Substitutions in a nanobody designed against UPF0235 protein E3J40_04600

The target is UPF0235 protein E3J40_04600 from a Dehalococcoidia bacterium.

Target sequence: MEKEQVIVWVRVQPNASRNEVLGFKNGVLRVRIAAPPIKGKANQELIQYFSHILGIKKSTLTIAKGTTSKRKALGISGLTPDQVREQLAKLAMPKKGRPPV

Starting nanobody, numbered sequentially along the chain: QVQLQESGGGLVQAGGSLRLSCAASGSTSNIVEMGWYRQAPGKEREFVAGIDRDDITDYADSVKGRFTISRDNDTVYLQMNSLKPEDTAVYYCAALAPDRKYPFLYIIYWGQGTQVTVSS

Here is the predicted structure of the unmutated complex.
């Protein structure tokens, strides 16, 4: 078992026409997901989408918290913390802010 | 940089109680939340309970009213009452801290786990 894992807080907008990363706002990565918010379908699509854009296996992505919430803790264990920072910088430039509520 | 040590697991009859403890050591000043997760055989690890530095708590629906999380400095406790066979799992302590360079990223630290077995 890994002793540590990088966490990115995401806010999911389900039922979108396409998957899309919108950027960071107040430390939370906003994401549109092309799947309904029922029976884990949005969660499965979120995992599949991030597996694709980060280039890592789905098995290295988890939803550590917020499985039934729009605000989720996305766990990433297929990249080092430095690699996660690099990938997220390509998607959006986050502003310094307080931790998400 | 953060080490977590769980204790208090064991075997208990259905309806019984256990109290888990987790002590954090190392670079603990940046910890913003601690809590408990559990993993049963063949299942994914799931959130159980969490507590932040303001002592605001959060619980999974499956344990509300039965489990109570509390904190004393860098030690967290999980009081588990009215235990059911479906509570059988390895329980992991977790600590959440912001990343040093990119504080909008977080690192979760995991303990080694403690087995809880509830027999019918």
């Amino acid at each position: 078992m890994e002793k540590e894992q990088v966490i990115v807080w995401v806010r999911v907008q389900p039922n979108a026409s396409r998957n899309e990363v919108l950027g960071f706002k107040n430390g939370v990565l906003r994401v549109r997901i092309a799947a309904p918010p029922i029976k884990g379908k949005a969660n499965q699509e979120l995992i599949q989408y991030f597996s694709h854009i980060l280039g890592i296996k789905k098995s290295t992505l988890t939803i550590a918290k917020g499985t039934t919430s729009k605000r989720k803790a996305l766990g990433i264990s297929g990249l080092t913390p430095d690699q996660v920072r690099e990938q997220l910088a390509k998607l959006a430039m986050p502003k310094k802010g307080r931790p998400p509520v | 940089q953060v080490q977590l040590q769980e204790s208090g697991g064991g075997l208990v009859q259905a309806g019984g109680s256990l109290r888990l403890s987790c002590a954090a050591s190392g670079s603990t000043s940046n910890i913003v939340e601690m809590g408990w997760y559990r993993q049963a055989p063949g299942k994914e690890r799931e959130f159980v309970a969490g507590i932040d530095r303001d002592d605001i708590t959060d619980y999974a629906d499956s344990v509300k009213g039965r489990f109570t999380i509390s904190r004393d400095n860098d030690t967290v406790y999980l009081q588990m009452n009215s235990l059911k066979p479906e509570d059988t799992a390895v329980y992991y302590c977790a600590a959440l801290a912001p990343d040093r360079k990119y504080p909008f990223l977080y690192i979760i630290y995991w303990g080694q786990g403690t087995q809880v077995t509830v027999s019918s």

All structures and outcomes here are computed predictions, and none has been measured.

It seems that L96K+D99P, when placed in the starting design, is highly unfavorable to predicted binding. Both positions lie in the binder's CDR3 loop, where L96 rests against target I7 and D99 only grazes target P81. The variant has no reliable placement on the target. A charge beside the nonpolar I7 could be costly, as could proline's restriction of the backbone, but the effects cannot be separated. The starting design remains the incumbent.

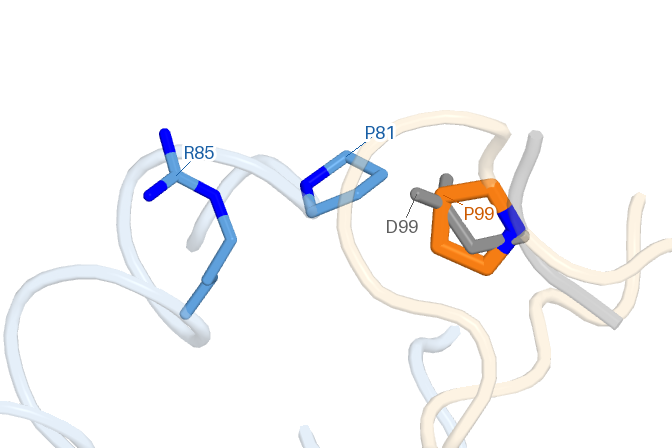
D99P near target P81 and R85, with the old side chain in gray, the new one in orange and target residues in blue. Each close-up shows one of several predicted models, with close polar atoms joined by dashes; only those that persist from model to model count as bonds in the text.

The binder bearing I107W+Y109I is predicted to underperform the incumbent. In CDR3, I107 lies against target E4 and V6, and tryptophan keeps both while reaching Q5 and P81. Binder Y109 leans on target E4, whereas isoleucine merely brushes K3 and E4. The looser fit at 109 may outweigh the added contact, or tryptophan may itself fit poorly.

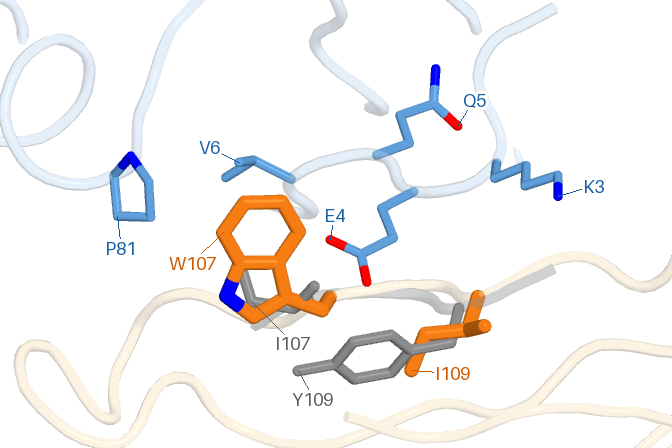
I107W+Y109I with target K3, E4, Q5, V6 and P81.

With L105W applied, modelled binding to the target is sharply reduced. This CDR3 leucine sits against V84 and R85 on a target helix, and with tryptophan in its place no dependable complex emerges. The likely reading is that a space suited to leucine cannot take a broad, rigid indole ring.

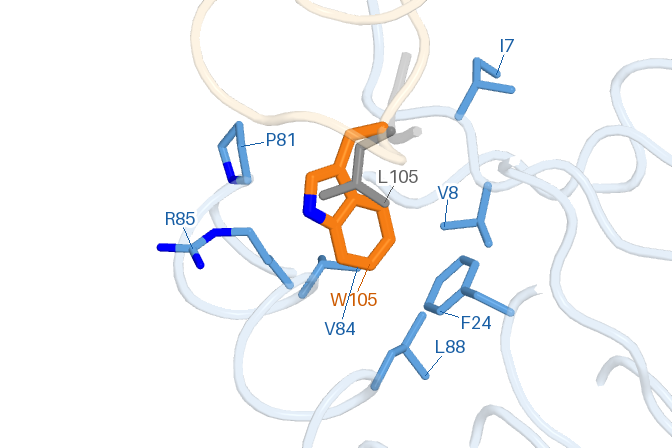
L105W among target residues including F24, V84, R85 and L88.

Predicted affinity for the target after Y102M is reduced. Y102 in CDR3 lies against target R85. Methionine keeps that contact and adds target F24, while binder F104 picks up target G27. The contacts alone do not explain the decline, though a nonpolar chain may suit the charged arginine less well than tyrosine's ring and hydroxyl do.

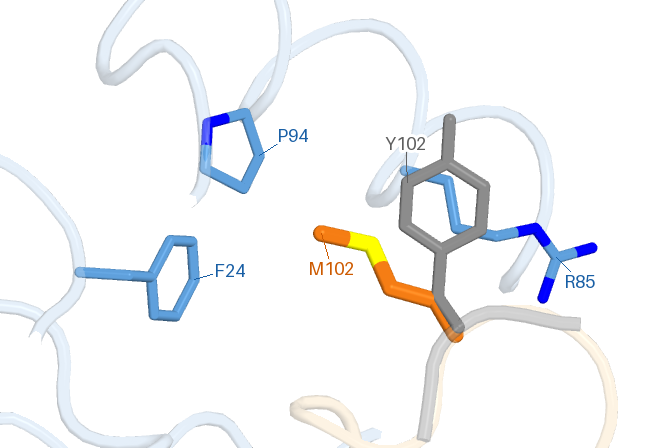
Y102M beside target F24, R85 and P94.

The takeaway for F104W+I108D is that predicted binding deteriorates severely. In the incumbent's CDR3, F104 meets target F24, and I108 covers target Q5 and I7 while hydrogen bonding to Q5, backbone to backbone. The variant's position on the target is too uncertain to read. A carboxylate beside I7 is a plausible cause, although the larger ring at 104 may contribute.

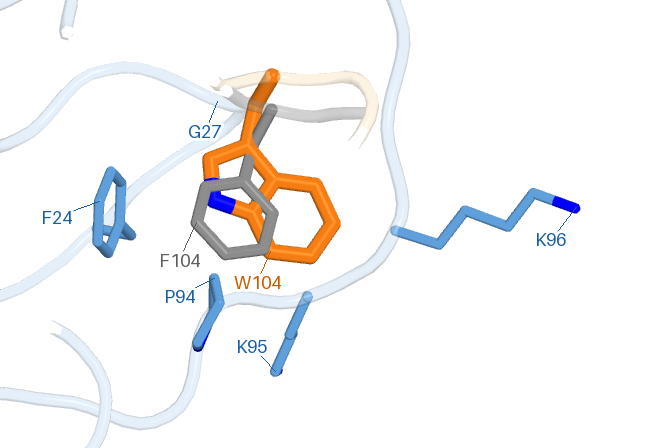
F104W, laid onto the earlier design's pose, with target F24, G27, P94, K95 and K96.

Y102D yields a binder expected to grip the target about as firmly as the incumbent. Aspartate still touches target R85, though no salt bridge appears, and binder F104 again gains target G27. Set beside the methionine result, this suggests that position 102 can do without a ring if it offers a polar group near the arginine. The substitution is not carried forward.

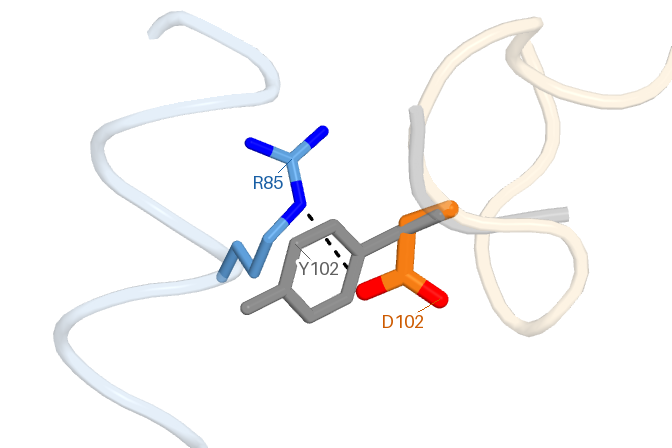
Y102D next to target R85.

Placed in the incumbent, I108E appears strongly unfavorable to computed binding. Isoleucine lies across Q5 and I7 on a target strand, and the glutamate variant finds no convincing way to dock. Here the acidic substitution stands alone, which supports the inference that this site cannot compensate a charge for the water it must shed.

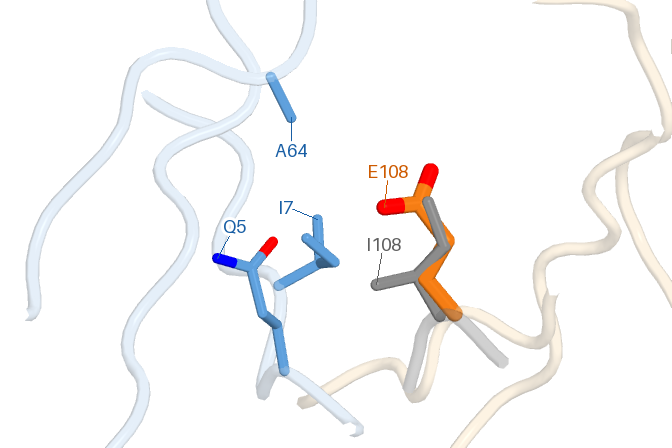
I108E with target Q5, I7 and A64.

The binder carrying L96A+Y106F falls short of the incumbent in the prediction. At CDR3 position 106, phenylalanine preserves tyrosine's backbone hydrogen bond with target I7 and its packing against I7 and W9. Alanine at 96 gives up leucine's hold on target I7, while binder L105 gains target V6. Uncovering I7 is a reasonable explanation, but the missing tyrosine hydroxyl cannot be excluded.

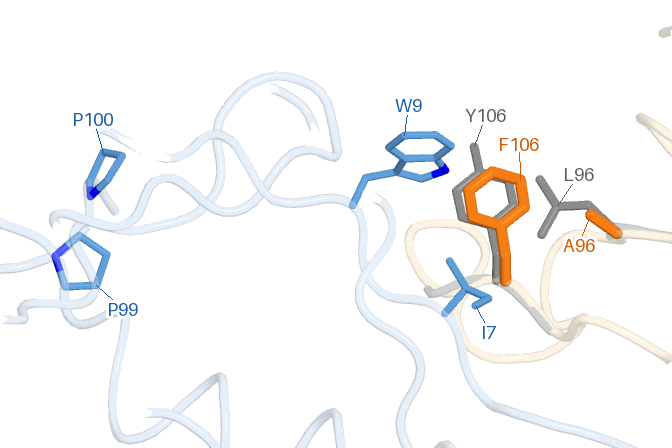
L96A+Y106F with the target's I7, W9, P99 and P100.

With L96K+D99E applied, binding is expected to be greatly reduced. The incumbent has L96 against target I7 and D99 at the fringe of target P81, but the variant gives no trustworthy arrangement to compare. Lysine at 96 has now fared badly alongside both proline and a conservative glutamate at 99. That casts suspicion on the lysine without isolating it.

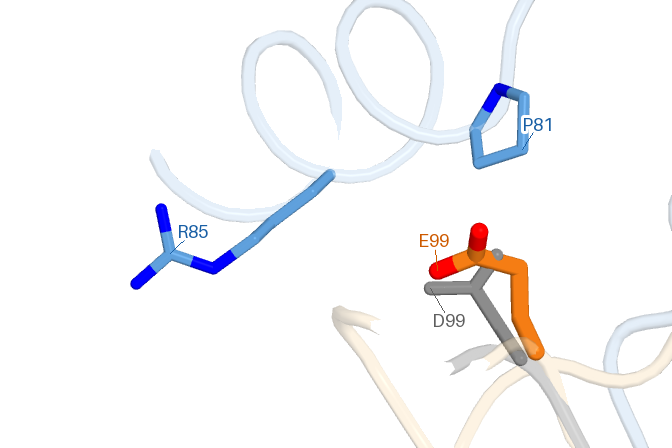
D99E near target P81 and R85.

Computed affinity after E33Y+I108V is far lower. E33 in CDR1 forms a salt bridge with target K65, which tyrosine cannot reproduce, and valine shortens the side chain that covers target Q5 and I7. No well-defined complex is predicted, so the lost charge, the smaller side chain or both could be responsible.

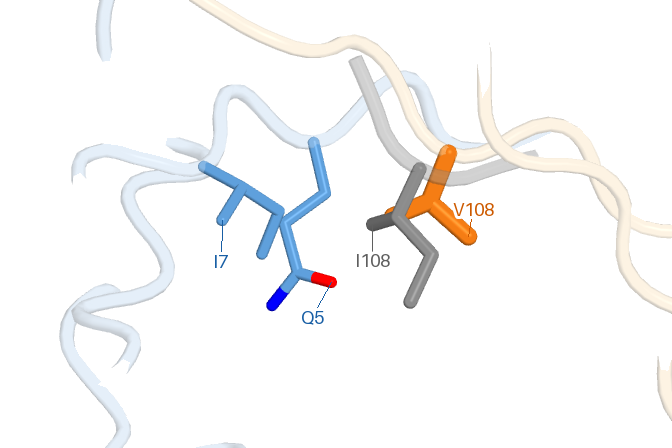
I108V beside target Q5 and I7.

For L105D, the takeaway is a steep drop in predicted binding. Leucine's packing against target V84 and R85 gives way to a binder that cannot be placed with any certainty, despite the chance of pairing aspartate with the arginine. Together with L105W, this suggests that the site needs both nonpolar character and moderate size.

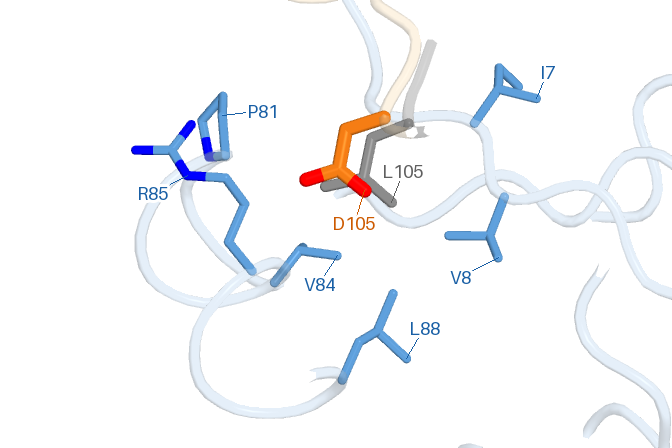
L105D, laid onto the earlier design's pose, with target residues including P81, V84, R85 and L88.

P98Q yields a binder predicted to grip the target more firmly than the incumbent. Neither proline nor glutamine at this CDR3 position makes lasting contact with the target. Elsewhere, binder F104 gains target G27 and binder I107 loses target V6, shifts that do not clearly explain the gain. Removing proline may let the loop settle more comfortably. This variant becomes the incumbent.

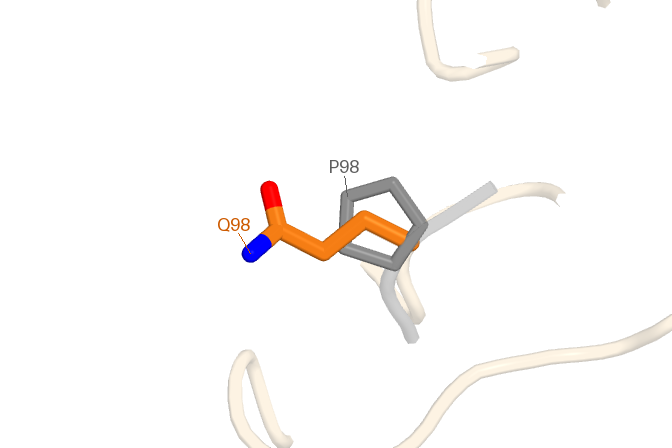
P98Q, with no target residue close enough to be drawn.

It seems that Y106W, placed in the new incumbent, is very unfavorable to modelled binding. Tryptophan retains the backbone hydrogen bond with target I7 and the packing against I7 and W9. Its neighbor, binder L105, gains target V6 but loses R85. The larger ring may displace the loop, although the contact changes are modest for so large a decline.

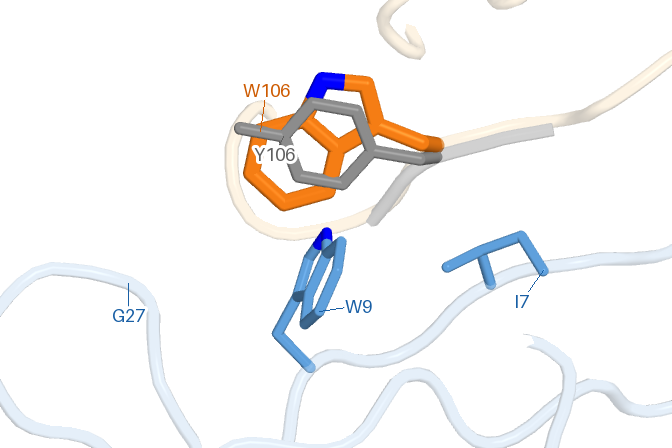
Y106W with target I7, W9 and G27.

The binder bearing F104L+I108L is predicted to outperform the incumbent. L104 touches target F24 and G27 just as phenylalanine does. L108 keeps the backbone hydrogen bond with target Q5 and the packing against I7, but no longer rests on Q5. Binder L105 and I107 both gain target V6, suggesting that the loop seats more snugly along the strand. Neither substitution can be credited alone, and both join P98Q in the incumbent.

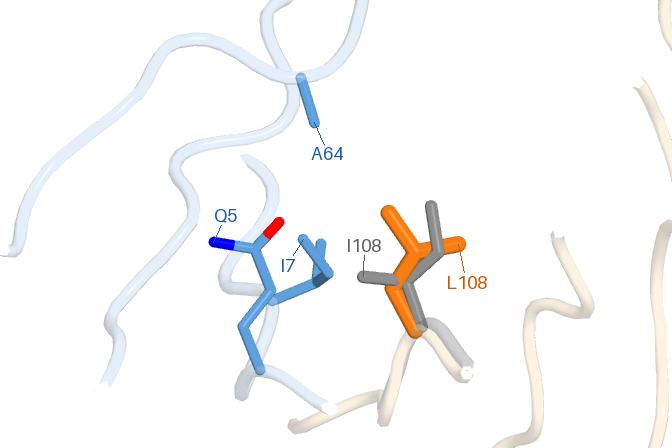
I108L with target Q5, I7 and A64.

With I107K+L108I applied, predicted binding is much weaker. Lysine forms a salt bridge with target E4 but gives up isoleucine's contacts with V6 and P81. The reversion at 108 restores packing against target Q5. Farther along, binder framework residue W110 loses both its backbone hydrogen bond and its packing with target K3. The new charge pair apparently cannot offset the loosened strand pairing, though each substitution's share is unknown.

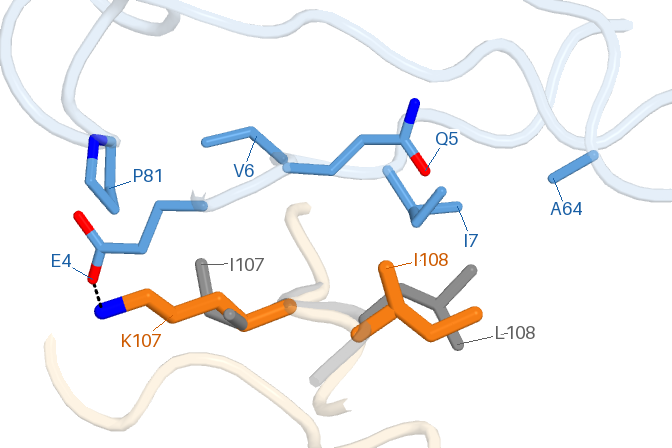
I107K+L108I with target E4, Q5, V6, I7, A64 and P81.

Expected affinity after I107H is reduced. Histidine hydrogen bonds to target E4 and stays against P81, but lacks isoleucine's packing on E4 and V6. Binder D99 also loses target P81. As with lysine, a polar link to E4 seems a poor trade for an aliphatic side chain that fits between the target's strand and helix.

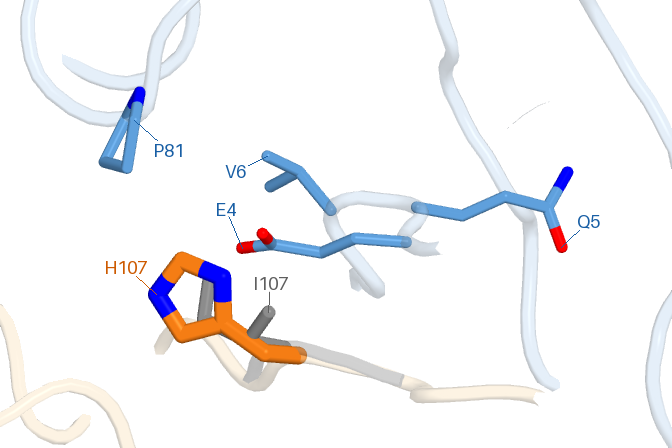
I107H with target E4, Q5, V6 and P81.

The takeaway for K101R+Y106I is that computed binding deteriorates greatly. Arginine at CDR3 position 101 preserves lysine's salt bridge with target D82. Isoleucine at 106 keeps the backbone hydrogen bond and packing with target I7 but loses W9. That missing aromatic contact is the likelier cause, although the arginine is not tested separately.

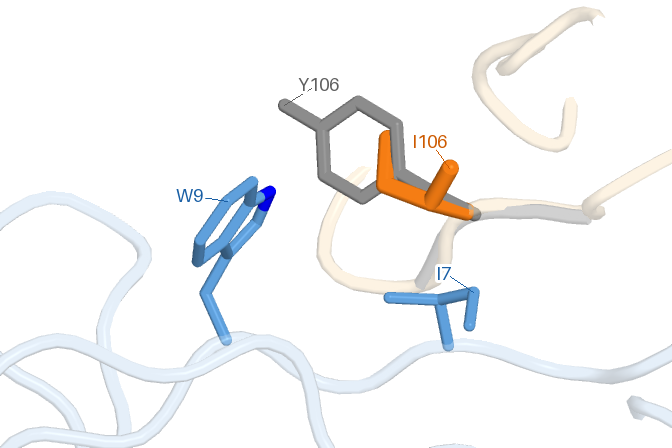
Y106I beside target I7 and W9.

The best design overall is P98Q+F104L+I108L. It is predicted to bind far better than the starting nanobody, and its interface is modelled with confidence.

Final sequence: QVQLQESGGGLVQAGGSLRLSCAASGSTSNIVEMGWYRQAPGKEREFVAGIDRDDITDYADSVKGRFTISRDNDTVYLQMNSLKPEDTAVYYCAALAQDRKYPLLYILYWGQGTQVTVSS

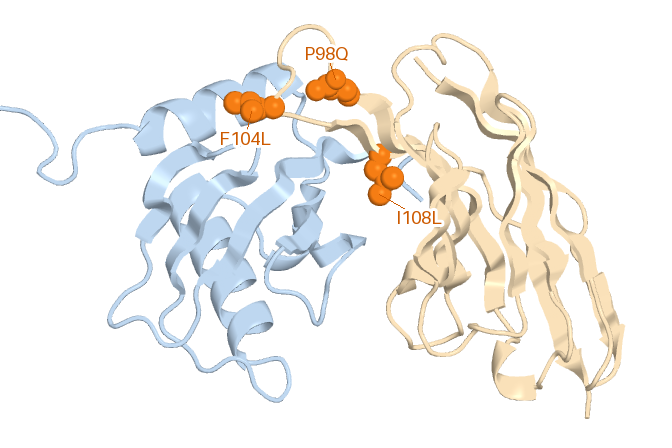
The whole final complex, with the target in pale blue, the binder in pale orange and the side chains that differ from the start as orange spheres.

The predictions favor a binder whose CDR3 runs along the target's N-terminal segment, with the backbones of Y106, L108 and W110 hydrogen bonded to target I7, Q5 and K3, respectively. Aliphatic side chains of moderate size surround this pairing: binder L96 and L108 cover target I7, while L105 and I107 span target V6 and the helix around P81. Tyrosine is the preferred residue among those tried at 106, where it meets target I7 and W9. Glutamine is favored over proline at 98, and leucines at 104 and 108 are favored as a pair.

Around this core, the favored design keeps acidic E33 and D58 paired with target K65, basic K101 paired with target D82, and framework aromatics Y37 and F47 against target A64 and K65. Binder position 102, beside target R85, accepts tyrosine or aspartate more readily than methionine.

The predictions argue against acidic residues at binder positions 105 and 108, tryptophan at 105 or 106, and histidine at 107. Lysine at 96 or 107 also looks unfavorable, on the evidence of paired substitutions only. Overall they favor intact backbone pairing and closely fitted nonpolar side chains over added bulk or new polar links in the core.